The target was [ribosomal protein bS18]-alanine N-acetyltransferase from a Gammaproteobacteria bacterium, and the binder was a 118-residue nanobody.

Target sequence: MAADPSLGAIRFRAMGGLDLDTVVKIETESYEFPWLRRTFEDCLTASYECWIGELLGREERDEIIGHGILNVSADEAHLLNICVKKQSQGRGFGRDIVGYLIDRAKAKRAQTMFLEVRPSNAIARELYDSVGFRQIGIRKGYYPALEGREDGLVLALSLDGE

Starting nanobody: QVKLEESGGGLVQAGGSLRLSCAASGSTFVPWKMGWFRQAPGKEREFVADIDWNTEYTYYADSVKGRFTIYRDNYKNTVYLQMNSLKPEDTAVYYCNARVFQSMPDYWGQGTQVTVSS

Predicted complex (target, then binder):
């Protein structure tokens, strides 16, 4: 059962090097402290789960609306980066990307997914809470900030099939 | 596993400069942060500087701001600490630190001695 593409359904595909101009633009426009292009290149070289979210276009022009980076090592999955194009935020696409990455983690037999999030990022925290992530710790001074550092909240989600 | 190897320490007169290097090896995983701590005899280990690997944003302890500069190599997992205008109180063993994702422990180097003579 497939969603009707004309209804703005998001499609996921593997990120490639040809996507990086767009990925970096989206990242840079969306974050005060964006990842560098080289960081995305390193993730591709290291064979991380690097995914593009696209909206299917009317004119055969798919629109990249976001990206997600996941690493699975042993029985742990780590959501390393997630971004939705600024103009497309507030439409549930962040949840769609997280859901897809969870599916990928389960396909790779991960038992737990971890992520870090800024305490100040209320929108992301709300999303992760609604998906079932629980805070398990704090990493002091994890994130850069204009004045000093901001802590990172460490969240975990059990993937054990319930 | 990640291994950290420091180099560049030594003896220098006050007002002088040194550049420390820390090379990470043994993994293709990109570190989230690399940086430097130092420990003088009889004191606790203290933070000096770090760089966020994904964004290259830097942060410094107040005692070294304006004198020390941290930066990374563009092509290898190596971080540098340029230490200028050195003072005798900068004398310490300097330890490289790499932090990866929360579920992994920090990695530490073996340390390199910096001695600043008056």
């Amino acid at each position: 059962m497939a969603a009707d593409p004309s209804l703005g359904a998001i499609r996921f595909r593997a990120m490639g090097g040809l996507d990086l101009d767009t990925v970096v633009k989206i990242e840079t426009e969306s974050y005060e402290f964006p990842w560098l292009r080289r960081t995305f290149e390193d993730c591709l070289t290291a064979s991380y789960e690097c995914w593009i979210g696209e909206l299917l276009g009317r004119e055969e022009r798919d629109e990249i609306i976001g990206h997600g980076i996941l690493n699975v090592s042993a029985d742990e999955a780590h959501l390393l980066n997630i971004c939705v194009k600024k103009q497309s935020q507030g439409r549930g696409f962040g949840r769609d990307i997280v859901g897809y990455l969870i599916d990928r983690a389960k396909a790779k037999r991960a038992q737990t997914m971890f992520l870090e999030v800024r305490p100040s990022n209320a929108i992301a925290r709300e999303l992760y809470d609604s998906v079932g992530f629980r805070q398990i710790g704090i990493r002091k001074g994890y994130y850069p900030a204009l004045e000093g550092r901001e802590d990172g909240l460490v969240l975990a989600l059990s993937l054990d099939g319930e | 596993q990640v291994k950290l190897e420091e180099s560049g320490g030594g003896l220098v007169q006050a007002g002088g400069s040194l550049r420390l290097s820390c090379a990470a090896s043994g993994s293709t995983f990109v570190p989230w942060k690399m940086g430097w701590f130092r420990q003088a005899p009889g004191k606790e280990r203290e933070f000096v500087a770090d760089i966020d690997w994904n964004t290259e944003y830097t942060y410094y302890a107040d005692s070294v701001k304006g004198r020390f500069t941290i930066y990374r190599d563009n092509y290898k997992n190596t971080v540098y600490l340029q230490m200028n205008s050195l003072k005798p109180e900068d004398t310490a063993v300097y330890y490289c630190n790499a932090r990866v994702f929360q579920s992994m422990p920090d990695y530490w180097g073996q340390g390199t001695q910096v001695t600043v003579s008056s």

The site on the target spanned a loop and helix around W35 and R38, strands carrying H78, L80 and E116, and the stretch from R139 to R149. Numbering ran sequentially along each chain rather than by an antibody scheme. All structures and binding effects described here were computed, not measured. Each variant was made from, and compared with, the best nanobody so far, termed the template.

V30M/D52G/Q102E was expected to hurt binding severely. The variant could not be placed reliably on the target. In the template, V30 in CDR1 rested on target D42, D52 in CDR2 made little contact, and Q102 in CDR3 lay against target E116 and V154. A new acid beside E116 may have been repelled, although the mutations were not separated.

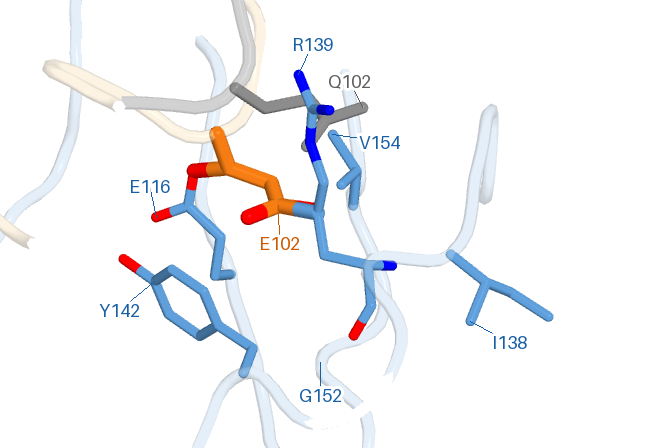
Q102E is shown near target E116, R139 and V154, with the old side chain in gray, the new one in orange and target residues in blue. These views use one predicted model apiece and draw its polar contacts as dashes; the discussion ignores those that don't recur across predictions.

A large loss was also expected from T55S/Y59N/S103T, whose binding mode was uncertain. In CDR2, T55 had covered target F33, P34 and W35, and Y59 target G148 and R149, while S103 in CDR3 had hydrogen-bonded to target E76 and H78. The smaller CDR2 side chains may have given up useful packing.

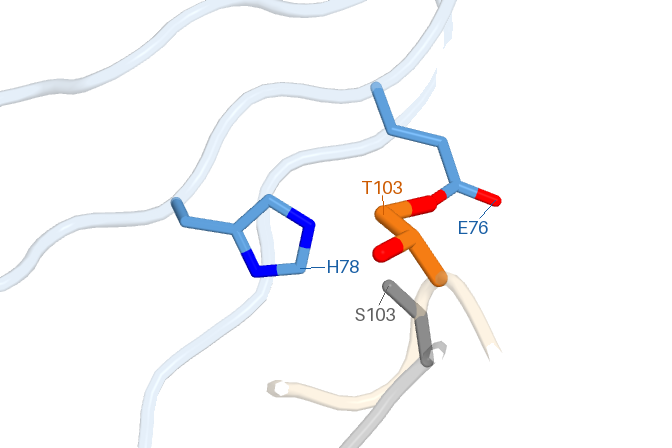
S103T is shown with target E76 and H78.

Y57L/F101R/Q102N was expected to hurt. It replaced the CDR2 ring lying on target F33 and P144, replaced the CDR3 ring lying on target H78, L80 and E116, and shortened the neighbouring glutamine. Without a dependable model of the complex, the cause remained open.

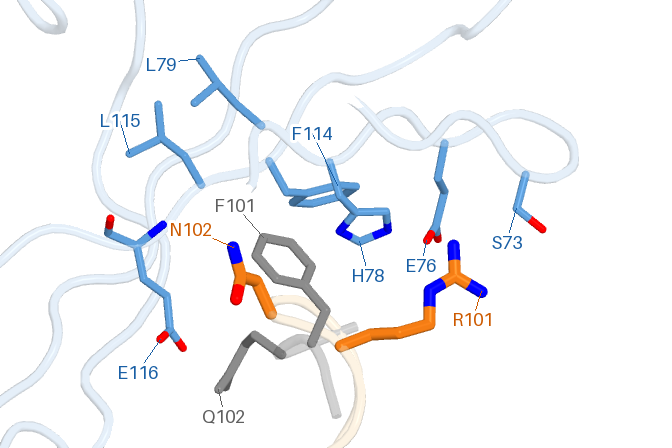
Q102N and F101R are shown with target H78, F114 and E116.

F101R/Q102F/P105R was expected to help and became the template. R101 still packed on target L80, but now formed a salt bridge with target E116 and hydrogen bonds to Y142 and the L80 backbone. F102 spread across target H78, L80, F114, L115 and E116, while position 105 made no lasting contact before or after. Since R101 had also appeared in the preceding variant, any benefit from it probably depended on the accompanying residues.

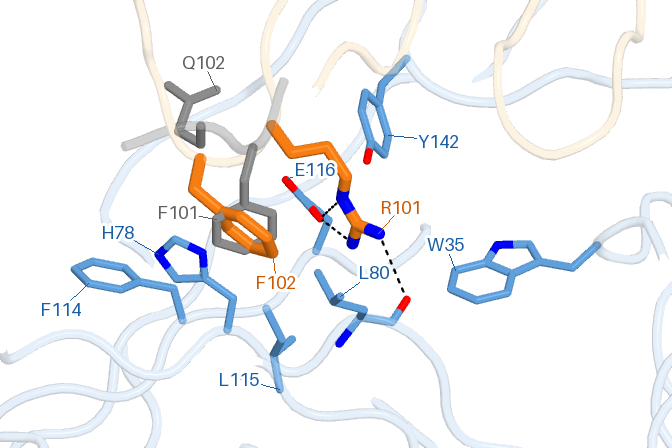
Q102F and F101R are shown with target H78, L80, F114, E116 and Y142.

With D50I/S103E/D106Q, the expected effect was a steep decline, and no trustworthy pose emerged. Isoleucine could not preserve the salt bridge from D50 in CDR2 to target R149, which offered one explanation. In the template, S103 bonded to target R139 through a backbone hydrogen bond, and D106 had no persistent partner.

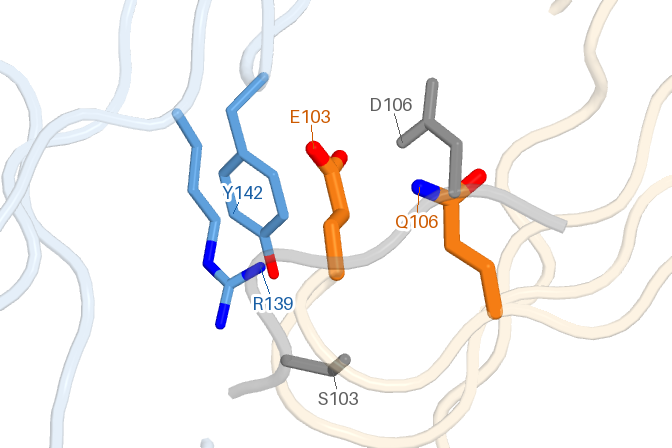
S103E and D106Q are shown with target R139 and Y142.

F102E alone was expected to make little difference, and the template was retained. The glutamate only grazed target N71, E76 and H78, giving up the ring's broad packing. R101 exchanged its hydrogen bond to target L80 for one to R139. This rearrangement may have compensated, but the contacts did not clearly explain the tolerance.

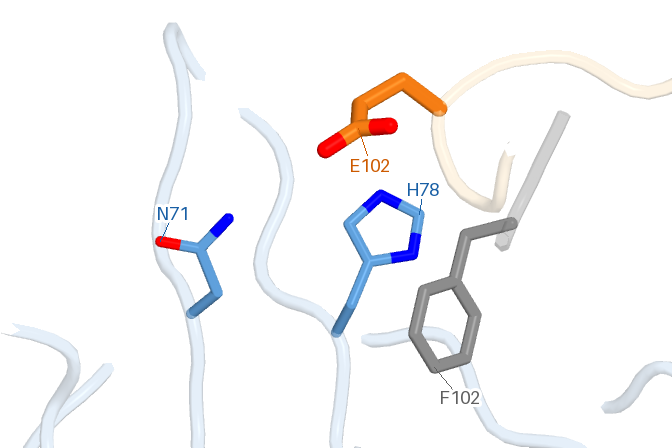
F102E is shown near target N71 and H78, with the old binder laid onto the new pose.

The CDR2 mutation E56G was expected to help and was carried forward. E56 had salt-bridged target R38 in the starting design, but by this stage it only packed on target L36, which glycine scarcely reached. Framework residue D73 gained a backbone hydrogen bond to target R38, so a more flexible loop may have let the nanobody settle better.

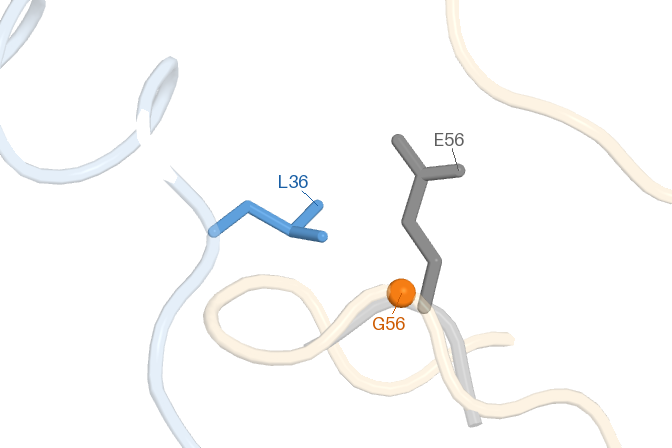
E56G is shown with target L36.

F29L/W32N/N54Q was also expected to help, giving the next template. In CDR1, position 29 lacked a stable contact either way, and N32 kept the tryptophan's contact with target Y142 but not G141. Neighbouring K33 moved its hydrogen bond from the target's G141 backbone to that of Y142 and packed on that residue. In CDR2, Q54 reproduced the asparagine's packing on target W35 and T39 and its backbone hydrogen bonds to L36 and T39. No single mutation could be credited from this comparison.

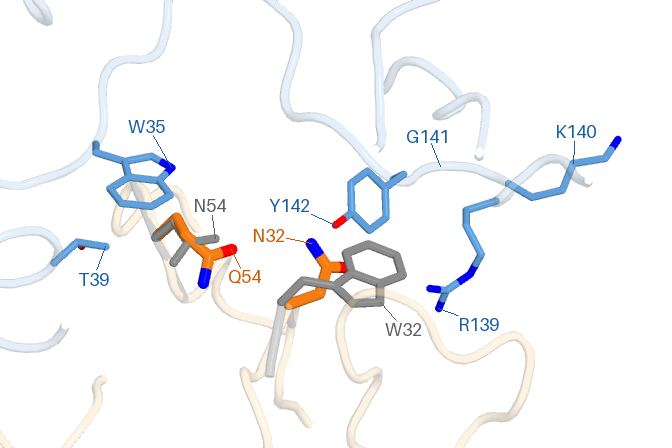
N54Q and W32N are shown with target W35, T39, G141 and Y142.

D52W/V100L/R101Y was expected to hurt greatly. W52 made new contacts with target Y142, Y143, P144 and R149, but K33 lost its hold on Y142. In CDR3, L100 lacked the valine's backbone hydrogen bond to target R139, and Y101 still touched target L80 but had none of the arginine's polar bonds. Added bulk apparently could not make up for these losses.

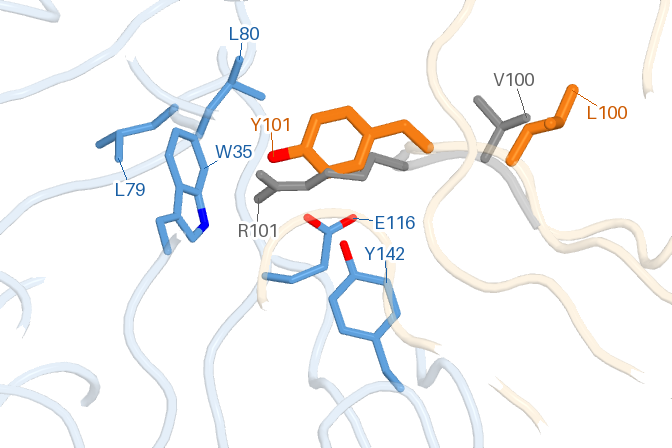
R101Y and V100L are shown with target L80, E116 and Y142.

For D52V/V100Y/F102I, the expected harm was similarly large. V52 hardly met the target, Y100 lost the backbone bond to target R139, and I102 kept only target H78 and F114 from the patch that phenylalanine had covered. K33 again left target Y142, suggesting that D52 might help position this lysine.

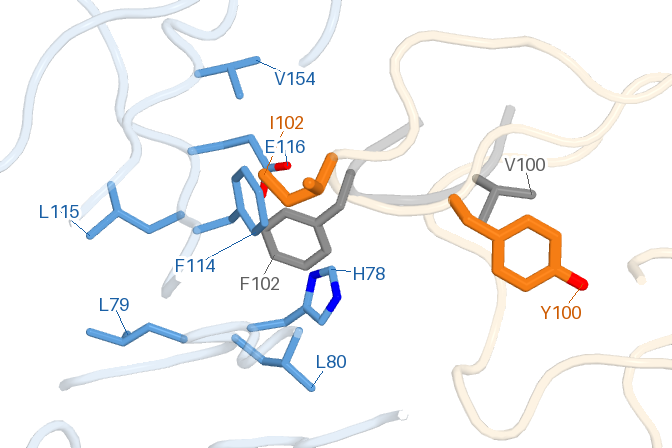
F102I and V100Y are shown with target H78, L80, F114 and E116.

D50Q/R99E/S103W was expected to hurt. Q50 reduced the salt bridge with target R149 to a neutral hydrogen bond, and Y59 lost its bonds to the target backbone at A145 and G148. In CDR3, E99 removed a positive charge near target R139 but formed no salt bridge and gave up the arginine's bond to the target K140 backbone. W103 also lost the serine's backbone bond to R139.

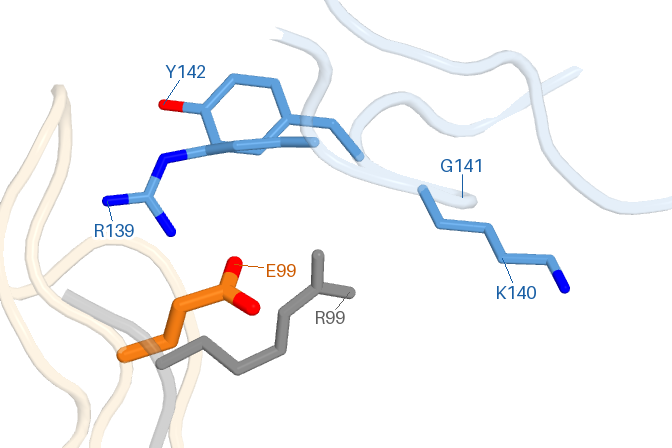
R99E is shown with target R139, K140 and Y142.

An improvement was expected from R99A/S103K/M104L, which became the template. A99 likewise removed the charge near target R139 and the bond to K140, but here K103 preserved the backbone bond to R139. L104 packed on target V154, whereas methionine had lain on R139. Elsewhere, D52 gained contact with target P144 and F102 with target L79, although V100 lost its bond to R139. Relief of repulsion and closer nonpolar packing may both have contributed.

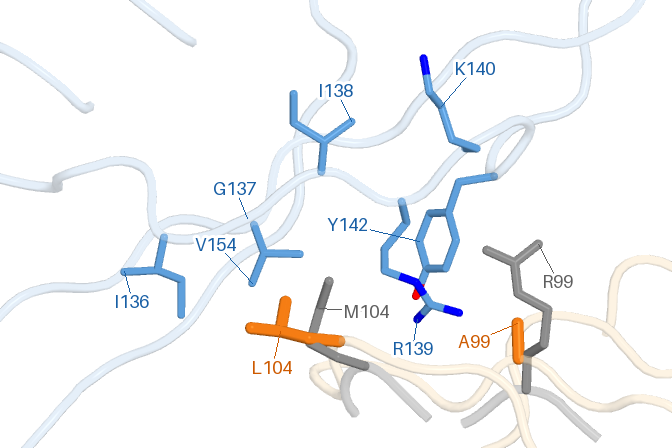
M104L and R99A are shown with target R139, K140 and V154.

The reversion Q54N was expected to hurt. Its direct contacts with target W35, L36 and T39 were unchanged, yet Y59 lost its packing on target P144 and its bonds to A145 and G148. The longer glutamine therefore seemed to act indirectly, perhaps through the seating of CDR2.

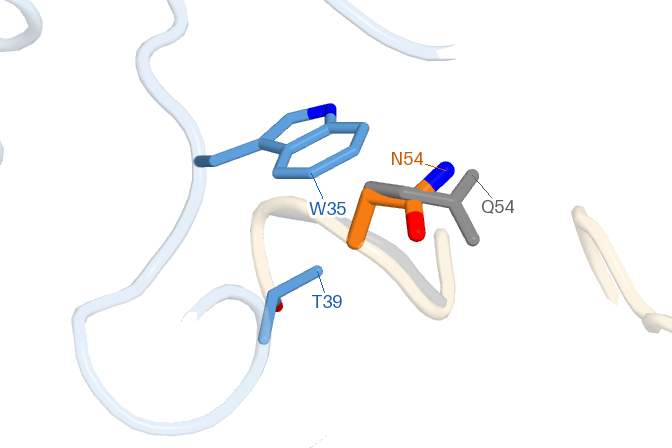
Q54N is shown with target W35 and T39.

Y57M was expected to be roughly neutral and was not adopted. Methionine packed on target F33 and P144 as tyrosine had, suggesting that this nonpolar patch did not require an aromatic ring.

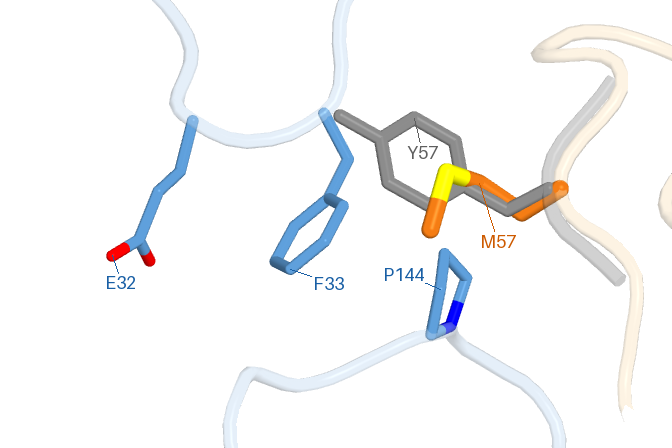
Y57M is shown with target F33 and P144.

D50S/R101T/F102W was expected to hurt substantially. S50 no longer reached target R149, and T101 lost the salt bridge to target E116 and the bond to L80. W102 retained target H78 and F114 but shifted from L79 and L80 toward E76, while Y59 again lost its bonds to the target backbone. Removing both salt bridges together was a plausible cause.

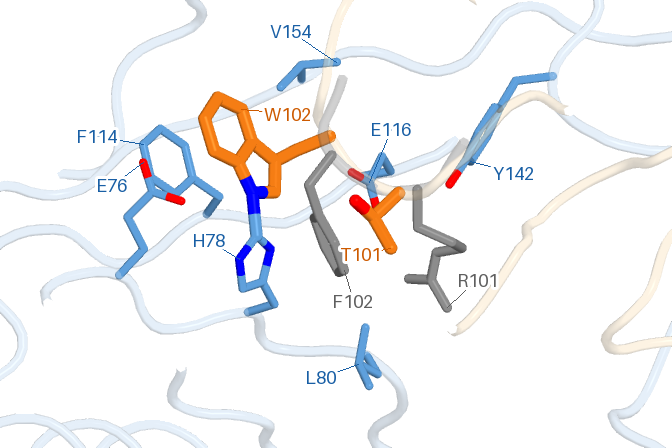
F102W and R101T are shown with target E76, H78, L80, F114 and E116.

The best design overall combined F29L/W32N/N54Q/E56G/R99A/F101R/Q102F/S103K/M104L/P105R. It was predicted to bind far better than the starting nanobody, with a confidently modelled interface.

Final nanobody: QVKLEESGGGLVQAGGSLRLSCAASGSTLVPNKMGWFRQAPGKEREFVADIDWQTGYTYYADSVKGRFTIYRDNYKNTVYLQMNSLKPEDTAVYYCNAAVRFKLRDYWGQGTQVTVSS

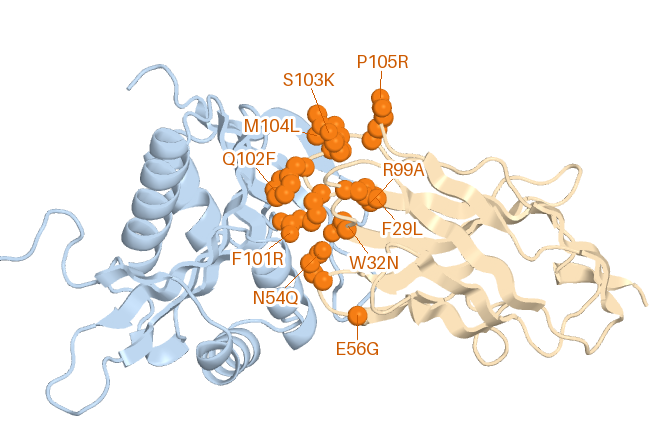
The final complex is shown with the target in pale blue, the binder in pale orange and side chains that differ from the start as orange spheres.

The predictions favored a binder whose CDR3 placed an arginine at 101 against target E116 and L80, and whose CDR2 placed an aspartate at 50 against target R149. Phenylalanine at 102 covered the target's strands, although glutamate was tolerated there. Mutations tested alone supported glutamine over asparagine at 54, beside target W35 and T39, glycine over glutamate at 56, and either tyrosine or methionine at 57 against target F33 and P144. The favored design also had Y59 bonded to the target's A145–G148 loop, a small neutral residue at 99 near target R139, and leucine at 104 on target V154. The changes to avoid were replacing D50, D52 or R101 and enlarging V100, although these were only ever tested alongside other mutations.